The target was an L,D-TPase catalytic domain-containing protein, with this sequence: MPQRRIVIHPSRRLLELYEGNQRIRHYPIAVGKSLTPTPPGSYSIATKTMYPGGVFGSRWMGLSIPHYGIHGTNNPSSIGQAVSKGCIRMHNHHVEELFLLVEIGISVTIL

The starting design was a 63-residue minibinder: DNFNDLDEQEAQEMAFSFKNTALQKGLPGSKESFRALLKKYKIKVSEKMFEKLFKYFDKYMNQ

Here is the predicted structure of the unmutated complex.
């Protein structure tokens, strides 16, 4: 199967999922504040947790560096804004779909 | 610097990420273990912020 990879565009508040050269999904996200942007770089999904609860919403996917992750939310009004120090926040139904489509070890590029 | 100004949700995010790391490494949920993790990943925080982070880390380690 073509390898899946995540590309995150902080300036566009956008997360894309690719399979090979085809974008198969895209989602609005909350990203780091302008003074504390989500660090650009090449990462991977390191951990996956269902139903982490509270502020994390329905799913957590930790990145290959500590204290950064992609997770749901209990505050959906924040999606589309720069409001966190590094974590990527998604609507719960979006992160639930993404969680099913990606495995630990897939590439996450933050531009 | 910027780690001394984490809001409540940011502190929870950091503590939750480090809980996952501690479990993967088989480390205990002690203050000593958490200080070692922060030092290993070069996370410098005031003692006030450390206590806030440890409160969440300890909670998550005992879930």
């Amino acid at each position: 199967m073509p390898q899946r990879r995540i590309v995150i565009h902080p300036s566009r508040r956008l997360l894309e999922l690719y399979e090979g050269n085809q974008r198969i999904r895209h989602y609005p996200i909350a990203v780091g504040k302008s003074l504390t942007p989500t660090p650009p770089g090449s990462y991977s999904i390191a951990t996956k947790t269902m139903y982490p609860g509270g502020v994390f919403g329905s799913r957590w996917m930790g990145l290959s560096i500590p204290h950064y992750g992609i997770h749901g939310t209990n505050n959906p009004s924040s999606i589309g804004q720069a409001v966190s120090k590094g974590c990527i926040r998604m609507h719960n139904h979006h992160v639930e779909e993404l969680f099913l489509l990606v495995e630990i070890g897939i590439s996450v590029t933050i531009l | 610097d910027n780690f001394n100004d984490l809001d409540e949700q940011e502190a929870q995010e950091m503590a939750f990420s480090f809980k996952n790391t501690a479990l993967q490494k088989g480390l205990p949920g002690s203050k000593e273990s958490f200080r070692a993790l922060l030092k290993k990943y070069k996370i410098k925080v005031s003692e006030k912020m450390f206590e806030k982070l440890f409160k969440y880390f300890d909670k998550y380690m005992n879930q």

The site combined a hydrophobic patch (Pro52, Val55, Phe56, Trp60), a loop carrying Pro66 and His67, and a polar, positively charged region around His71, Lys85 and Arg89. The binder laid its first helix across all three. Every structure and binding effect I describe was computed, not measured in a laboratory.

## Trial 1: position 13

We began with Glu13Leu. The binder's Glu13, in the first helix, formed a salt bridge with the target's Arg89, hydrogen-bonded to His71 and rested against Phe56 and Cys87. Here the swap lowered predicted binding. The variant could not be placed reliably, probably because leucine can supply neither polar interaction.

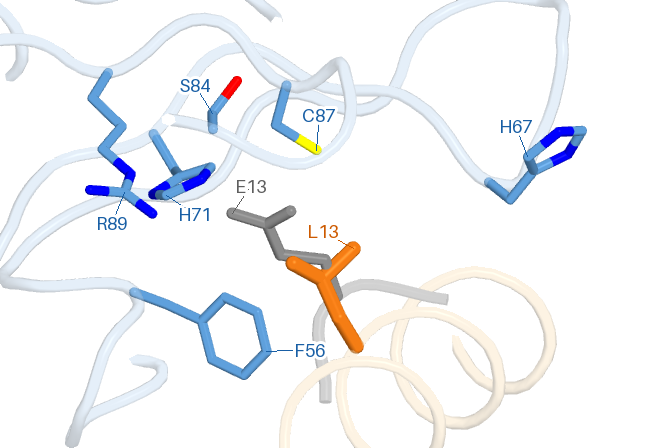
Glu13Leu near the target's Phe56, His71, Cys87 and Arg89, with the old side chain gray, the new one orange and target residues blue. Dashes in these pictures mark polar contacts in a single prediction; the discussion ignores those that don't recur across predictions.

## Trial 2: positions 3, 5, 7 and 13

Next came Phe3Ala, Asp5Arg, Asp7Glu and Glu13Ala. In the binder's opening loop, Phe3 leaned on the target's His67, while Asp5 and Asp7 only grazed Lys85 and Lys33, respectively. Glu13 held His71 and Arg89. If I had to sum up the prediction in a word, it would be worse. No dependable pose emerged. Losing the glutamate again was a plausible cause, though the other swaps may have contributed.

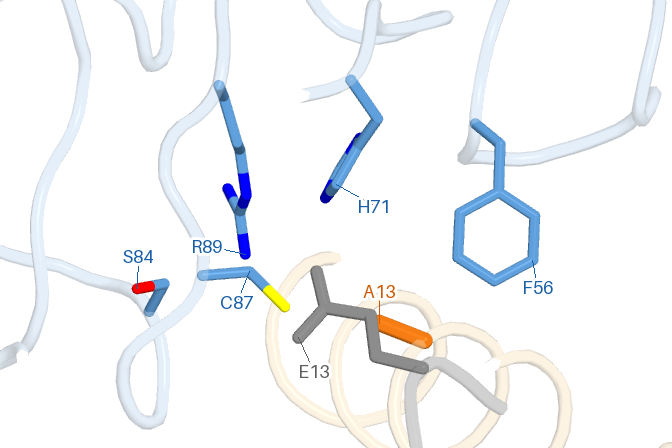
Glu13Ala beside the target's Phe56, His71, Cys87 and Arg89.

## Trial 3: positions 2 and 10

This trial paired Asn2Thr with Glu10Thr. The binder's Asn2 made a backbone hydrogen bond to the target's Lys85. Glu10, in the first helix, lay against that lysine, hydrogen-bonded to its backbone and formed a salt bridge with Lys33. My note on the prediction read: probably a worse binder. The pose was uncertain. Removing an acid from between lysines may have hurt, but neither swap was tested alone.

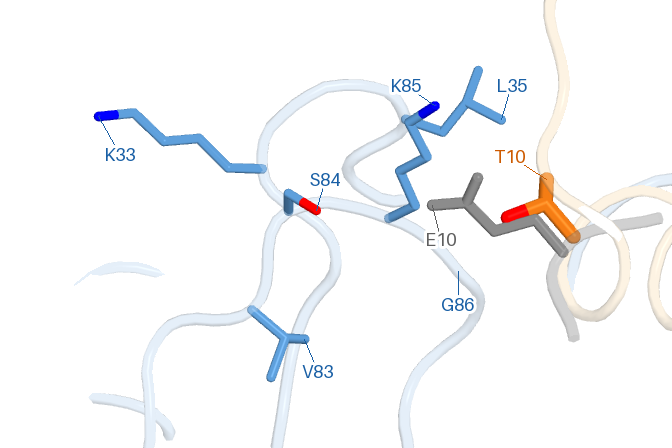
Glu10Thr with the target's Lys33, Ser84 and Lys85.

## Trial 4: position 16

Phe16Val changed a first-helix residue nestled among the target's Pro52, Phe56 and Trp60. With valine there, predicted binding appeared diminished. No trustworthy arrangement was found, and I suspect valine was too small to fill the space between those rings.

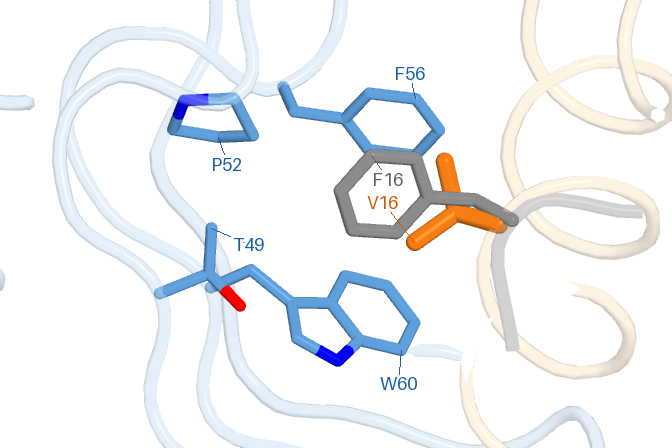
Phe16Val facing the target's Pro52, Phe56 and Trp60.

## Trial 5: positions 20 and 21

Further along that helix came Asn20Asp and Thr21Phe. The binder's Asn20 only brushed the target's Thr47, Thr49 and Trp60, and Thr21 had no lasting contact. Upon these swaps, the complex was predicted to form far more readily, and this design became the incumbent.

Asp20 sat against Thr47 and hydrogen-bonded to both it and Trp60, while Phe21 covered Ile65 and Pro66. A carboxylate accepts hydrogen bonds well, and an aromatic ring can bury nonpolar surface. Both probably helped, though this trial could not divide the credit.

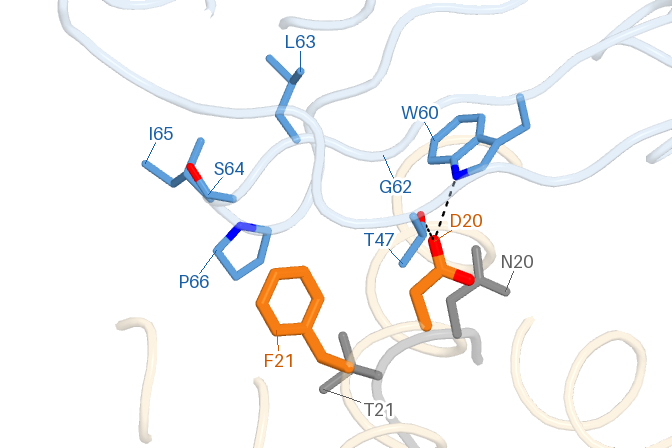
Asn20Asp and Thr21Phe with the target's Thr47, Trp60, Ile65 and Pro66.

## Trial 6: position 13

Glu13Asp shortened the binder's acid that touched the target's Phe56, His71, Cys87 and Arg89. Here the swap sharply lowered predicted binding. Aspartate kept the His71 hydrogen bond and the Cys87 contact, but lost Phe56 and the Arg89 salt bridge. Apparently the position needed reach as well as charge.

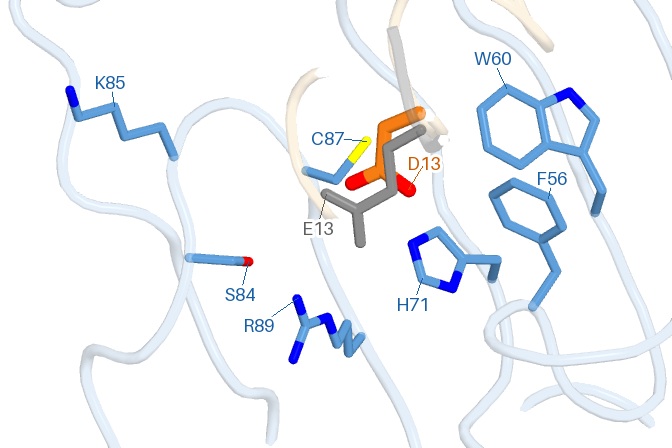
Glu13Asp among the target's Phe56, His71, Cys87 and Arg89.

## Trial 7: position 2

Asn2Tyr altered a loop residue that, in the incumbent, merely skimmed the target's Lys85. In a word, the prediction was neutral, and the incumbent stayed. Tyrosine rested on the target's Thr36, hydrogen-bonded to its backbone and made a backbone hydrogen bond to Lys85. Those new contacts brought no evident gain, perhaps because a chain end is costly to pin down.

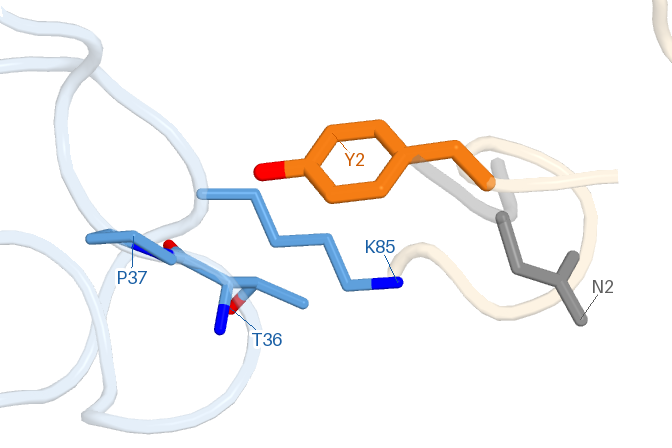
Asn2Tyr near the target's Thr36, Pro37 and Lys85.

## Trial 8: positions 5, 6, 16 and 18

This trial combined Asp5Val, Leu6Lys, Phe16Leu and Phe18Lys. The binder's Asp5 now formed a salt bridge with the target's Lys85, which Leu6 also touched. Phe16 occupied the hydrophobic patch, and Phe18 met Pro66. I annotated this prediction as probably a much worse binder. The model found no convincing pose. Two aromatic rings were gone and the charge near Lys85 had become more positive, either of which could have mattered.

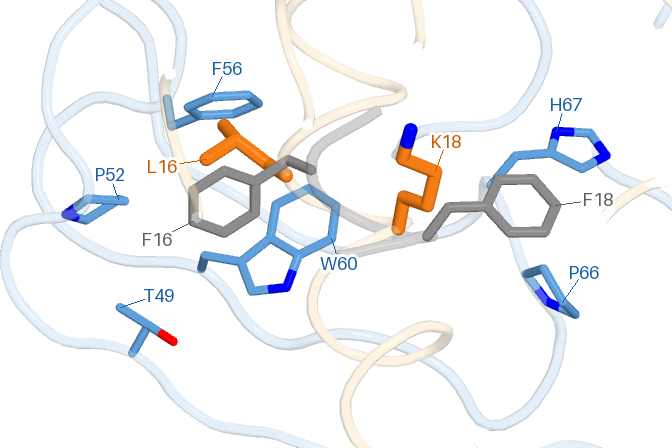
Phe16Leu and Phe18Lys, laid onto the earlier design's pose, with the target's Phe56, Trp60, Pro66 and His67.

## Trial 9: positions 2, 3, 9 and 21

Then came Asn2Leu, Phe3Tyr, Gln9Asn and Phe21Leu. The binder's Asn2 grazed the target's Lys85, Phe3 touched His67, Gln9 lay along Val55 and Arg89, and Phe21 covered Ile65 and Pro66. In the presence of these swaps, modelled binding appeared greatly diminished. The placement was unreliable. Smaller side chains at 9 and 21 might have loosened the helix at separate points, but no single cause was isolated.

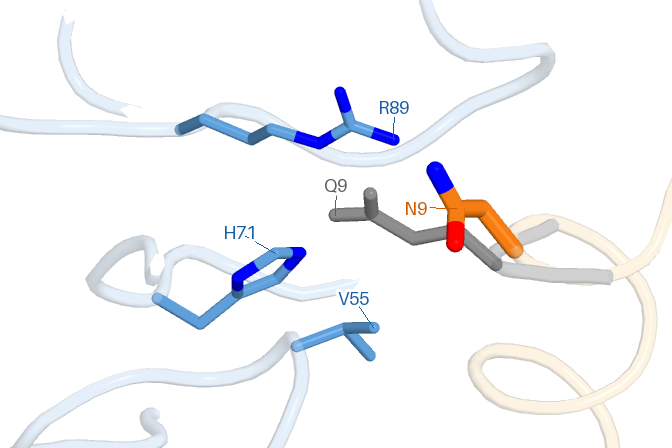
Gln9Asn beside the target's Val55, His71 and Arg89.

## Trial 10: position 20

Asp20Gln replaced the binder's hydrogen-bonding partner for the target's Thr47 and Trp60. Upon this swap, the modelled complex formed less readily. Glutamine touched Trp60 but hydrogen-bonded to Thr49 instead. Elsewhere, the binder's Ser17 gained a hydrogen bond to the Pro66 backbone, while Glu10 lost its Lys33 salt bridge, Gln12 left Val55 and Met14 left His67. The short acid seemed to fit better than the longer amide.

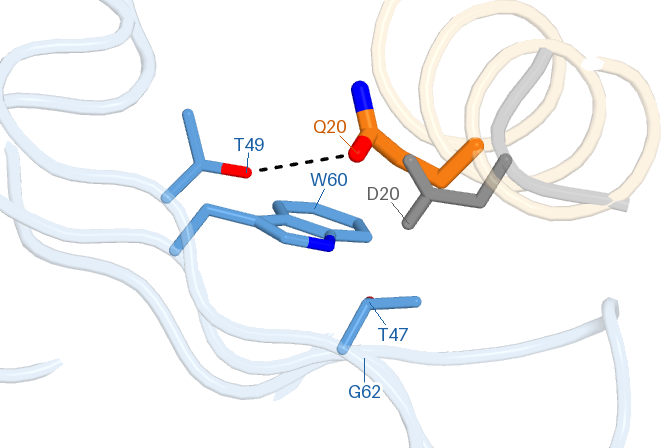
Asp20Gln with the target's Thr47, Thr49 and Trp60.

## Trial 11: position 10

Glu10Asp shortened the binder's acid that engaged the target's Lys33 and Lys85. Here the swap kept predicted binding about steady, so the incumbent remained. Aspartate preserved the Lys85 contacts and traded the Lys33 salt bridge for one with Arg89. Having another positive partner nearby may explain why this position tolerated shortening when 13 did not.

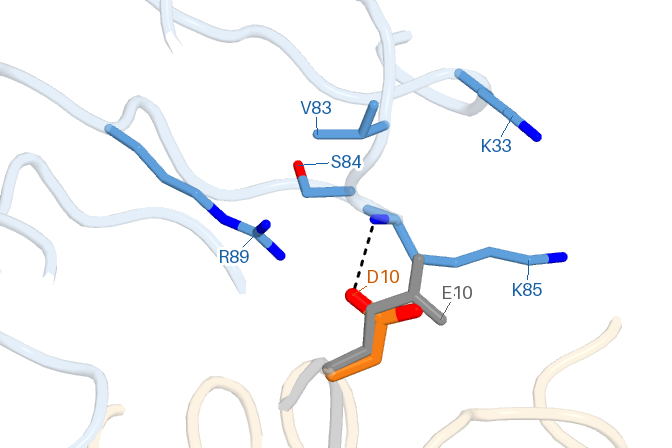
Glu10Asp among the target's Lys33, Lys85 and Arg89.

## Trial 12: position 16

Phe16Leu now appeared alone, replacing the binder's ring against the target's Pro52, Phe56 and Trp60. I would sum up the prediction as much worse. No credible pose was obtained, so this swap could by itself have accounted for trial 8. Taken with valine, it suggested that the patch needed a broad aromatic face beyond mere hydrophobicity.

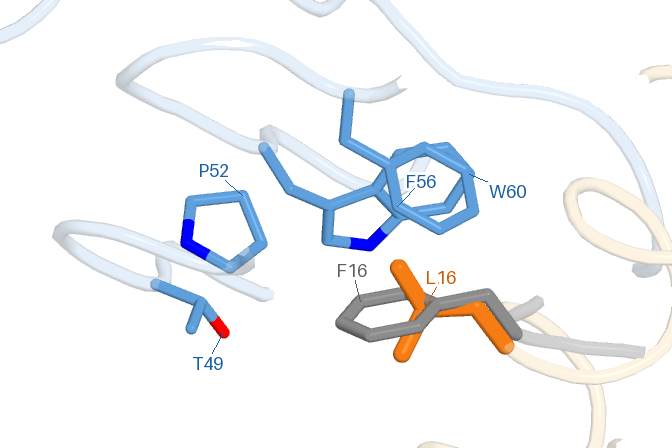
Phe16Leu facing the target's Pro52, Phe56 and Trp60.

## Trial 13: position 21

Phe21Val changed the binder residue spanning the target's Ile65 and Pro66. The note beside this prediction said: probably a worse binder. Valine retained Pro66 but lost Ile65, presumably for lack of reach.

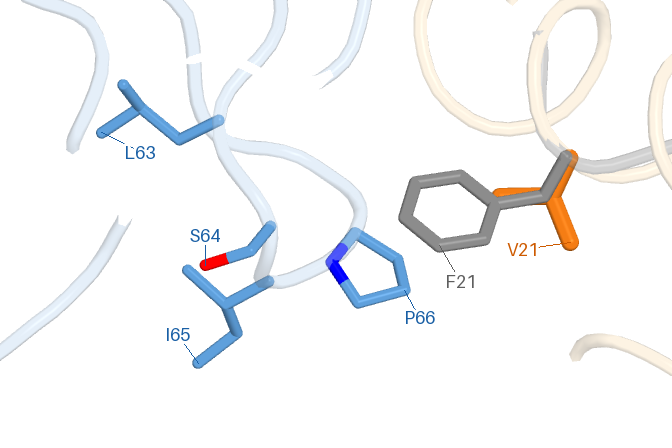
Phe21Val near the target's Ile65 and Pro66.

## Trial 14: position 21

Phe21Ile put a somewhat larger branched residue in place of the same ring over the target's Ile65 and Pro66. With isoleucine present, predicted binding appeared diminished. Again only Pro66 was retained, and a new hydrogen bond from the binder's Glu13 to the target's Cys87 backbone did not compensate. Spanning both residues seemed to call for phenylalanine's length and shape.

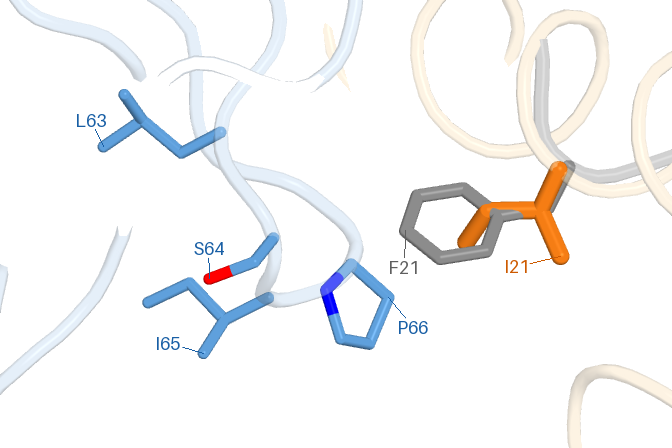
Phe21Ile near the target's Ile65 and Pro66.

## Trial 15: positions 9, 13, 16 and 18

Gln9His, Glu13Asp, Phe16Met and Phe18Ile all fell in the first helix. The binder's Gln9 had touched the target's Val55 and Arg89, Glu13 the His71 and Arg89 region, Phe16 the hydrophobic patch, and Phe18 Pro66. Upon these swaps, the complex was expected to form far less readily. Its geometry was unresolved. Glu13Asp had already been costly alone, so we learned little about the others.

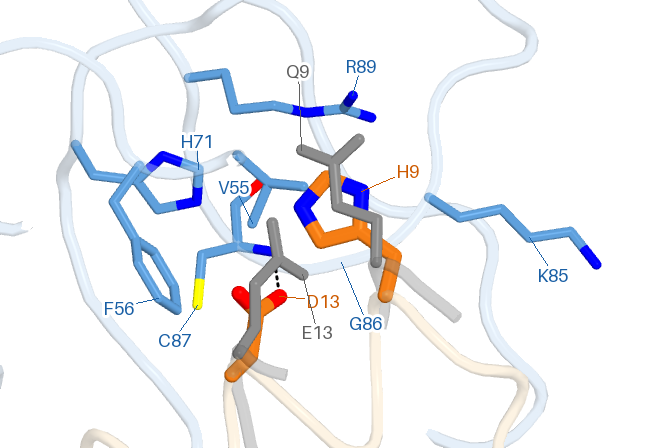
Glu13Asp and Gln9His with the target's Val55, Phe56, His71 and Arg89.

## Trial 16: position 18

Phe18Tyr added a hydroxyl to the binder's ring that rested on the target's Pro66. Here the swap raised predicted binding, giving a new incumbent. Tyrosine kept Pro66 and both touched and hydrogen-bonded to His67. The binder's Phe3 and Met14 lost their hold on His67, and Glu10 lost its Lys33 salt bridge. The added hydrogen bond, with the ring preserved, plausibly outweighed those losses.

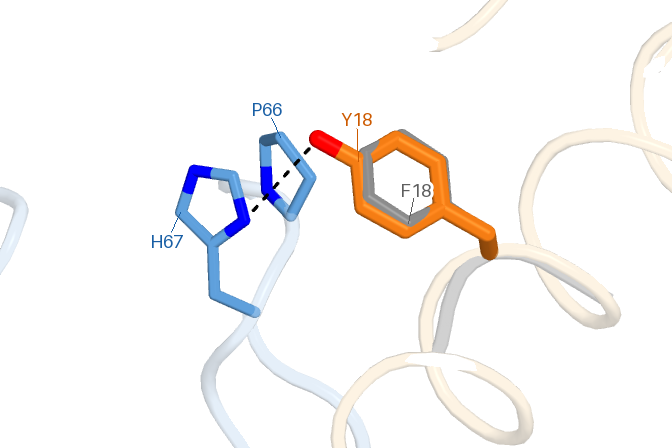
Phe18Tyr beside the target's Pro66 and His67.

## Trial 17: positions 3, 17, 24 and 43

This trial brought Phe3Tyr, Ser17Gly, Gln24Leu and Ile43Leu. The binder's Phe3 now only brushed the target's His67. Ser17 touched Trp60 and His67 and hydrogen-bonded to the His67 backbone. Gln24, in the first helix, had no stable partner, and Ile43, in a loop, met His67. My one-word summary of the prediction was better, and all four swaps entered the incumbent.

Leu24 gained contact with Thr47, Leu43 kept His67, and the binder's Met14 returned to His67. Tyr3 only grazed Tyr68, while Gly17 lost the hydrogen bond and just skimmed Trp60 and Pro66. Added nonpolar contact may have helped, but no swap could be credited individually.

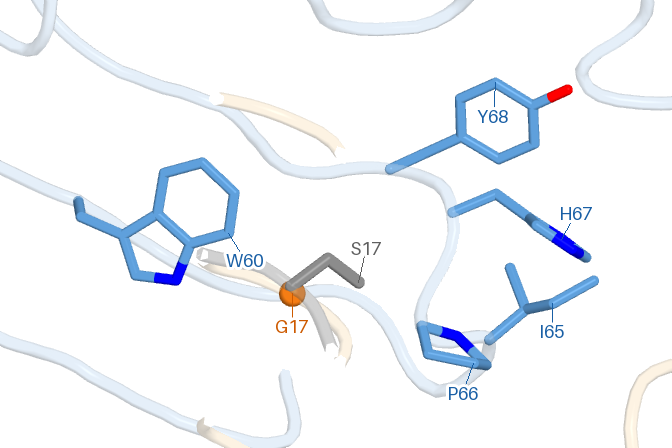
Ser17Gly near the target's Trp60, Pro66 and His67.

## What the target wanted

The best design overall carried Phe3Tyr, Ser17Gly, Phe18Tyr, Asn20Asp, Thr21Phe, Gln24Leu and Ile43Leu. It had a confidently modelled interface and was predicted to bind far better than the start.

Its sequence was: DNYNDLDEQEAQEMAFGYKDFALLKGLPGSKESFRALLKKYKLKVSEKMFEKLFKYFDKYMNQ

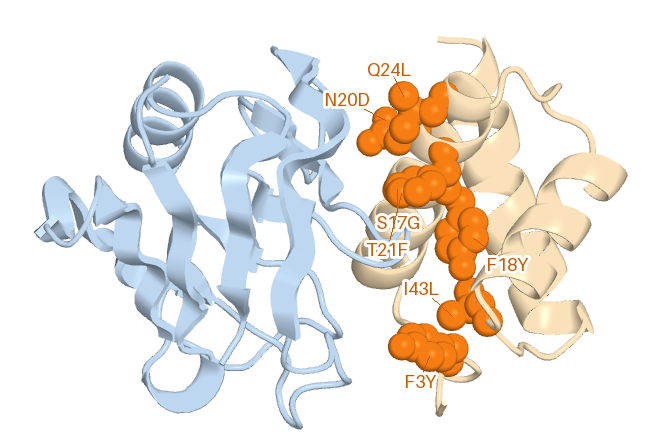
The final complex, with the target pale blue, the binder pale orange and side chains that differ from the start as orange spheres.

The predictions favored an interface carried by the binder's first helix. They wanted glutamate at 13 to reach the target's His71 and Arg89, and phenylalanine at 16 against Pro52, Phe56 and Trp60. They preferred tyrosine at 18 for Pro66 and His67, aspartate at 20 for Thr47 and Trp60, and phenylalanine at 21 across Ile65 and Pro66. Either acid served at 10, beside Lys85, while leucine at 24 and glycine at 17 were supported only as part of a group.

The predictions argued against shortening or neutralizing the binder's Glu13, replacing the rings at 16 or 21 with aliphatic side chains, and exchanging Asp20 for glutamine.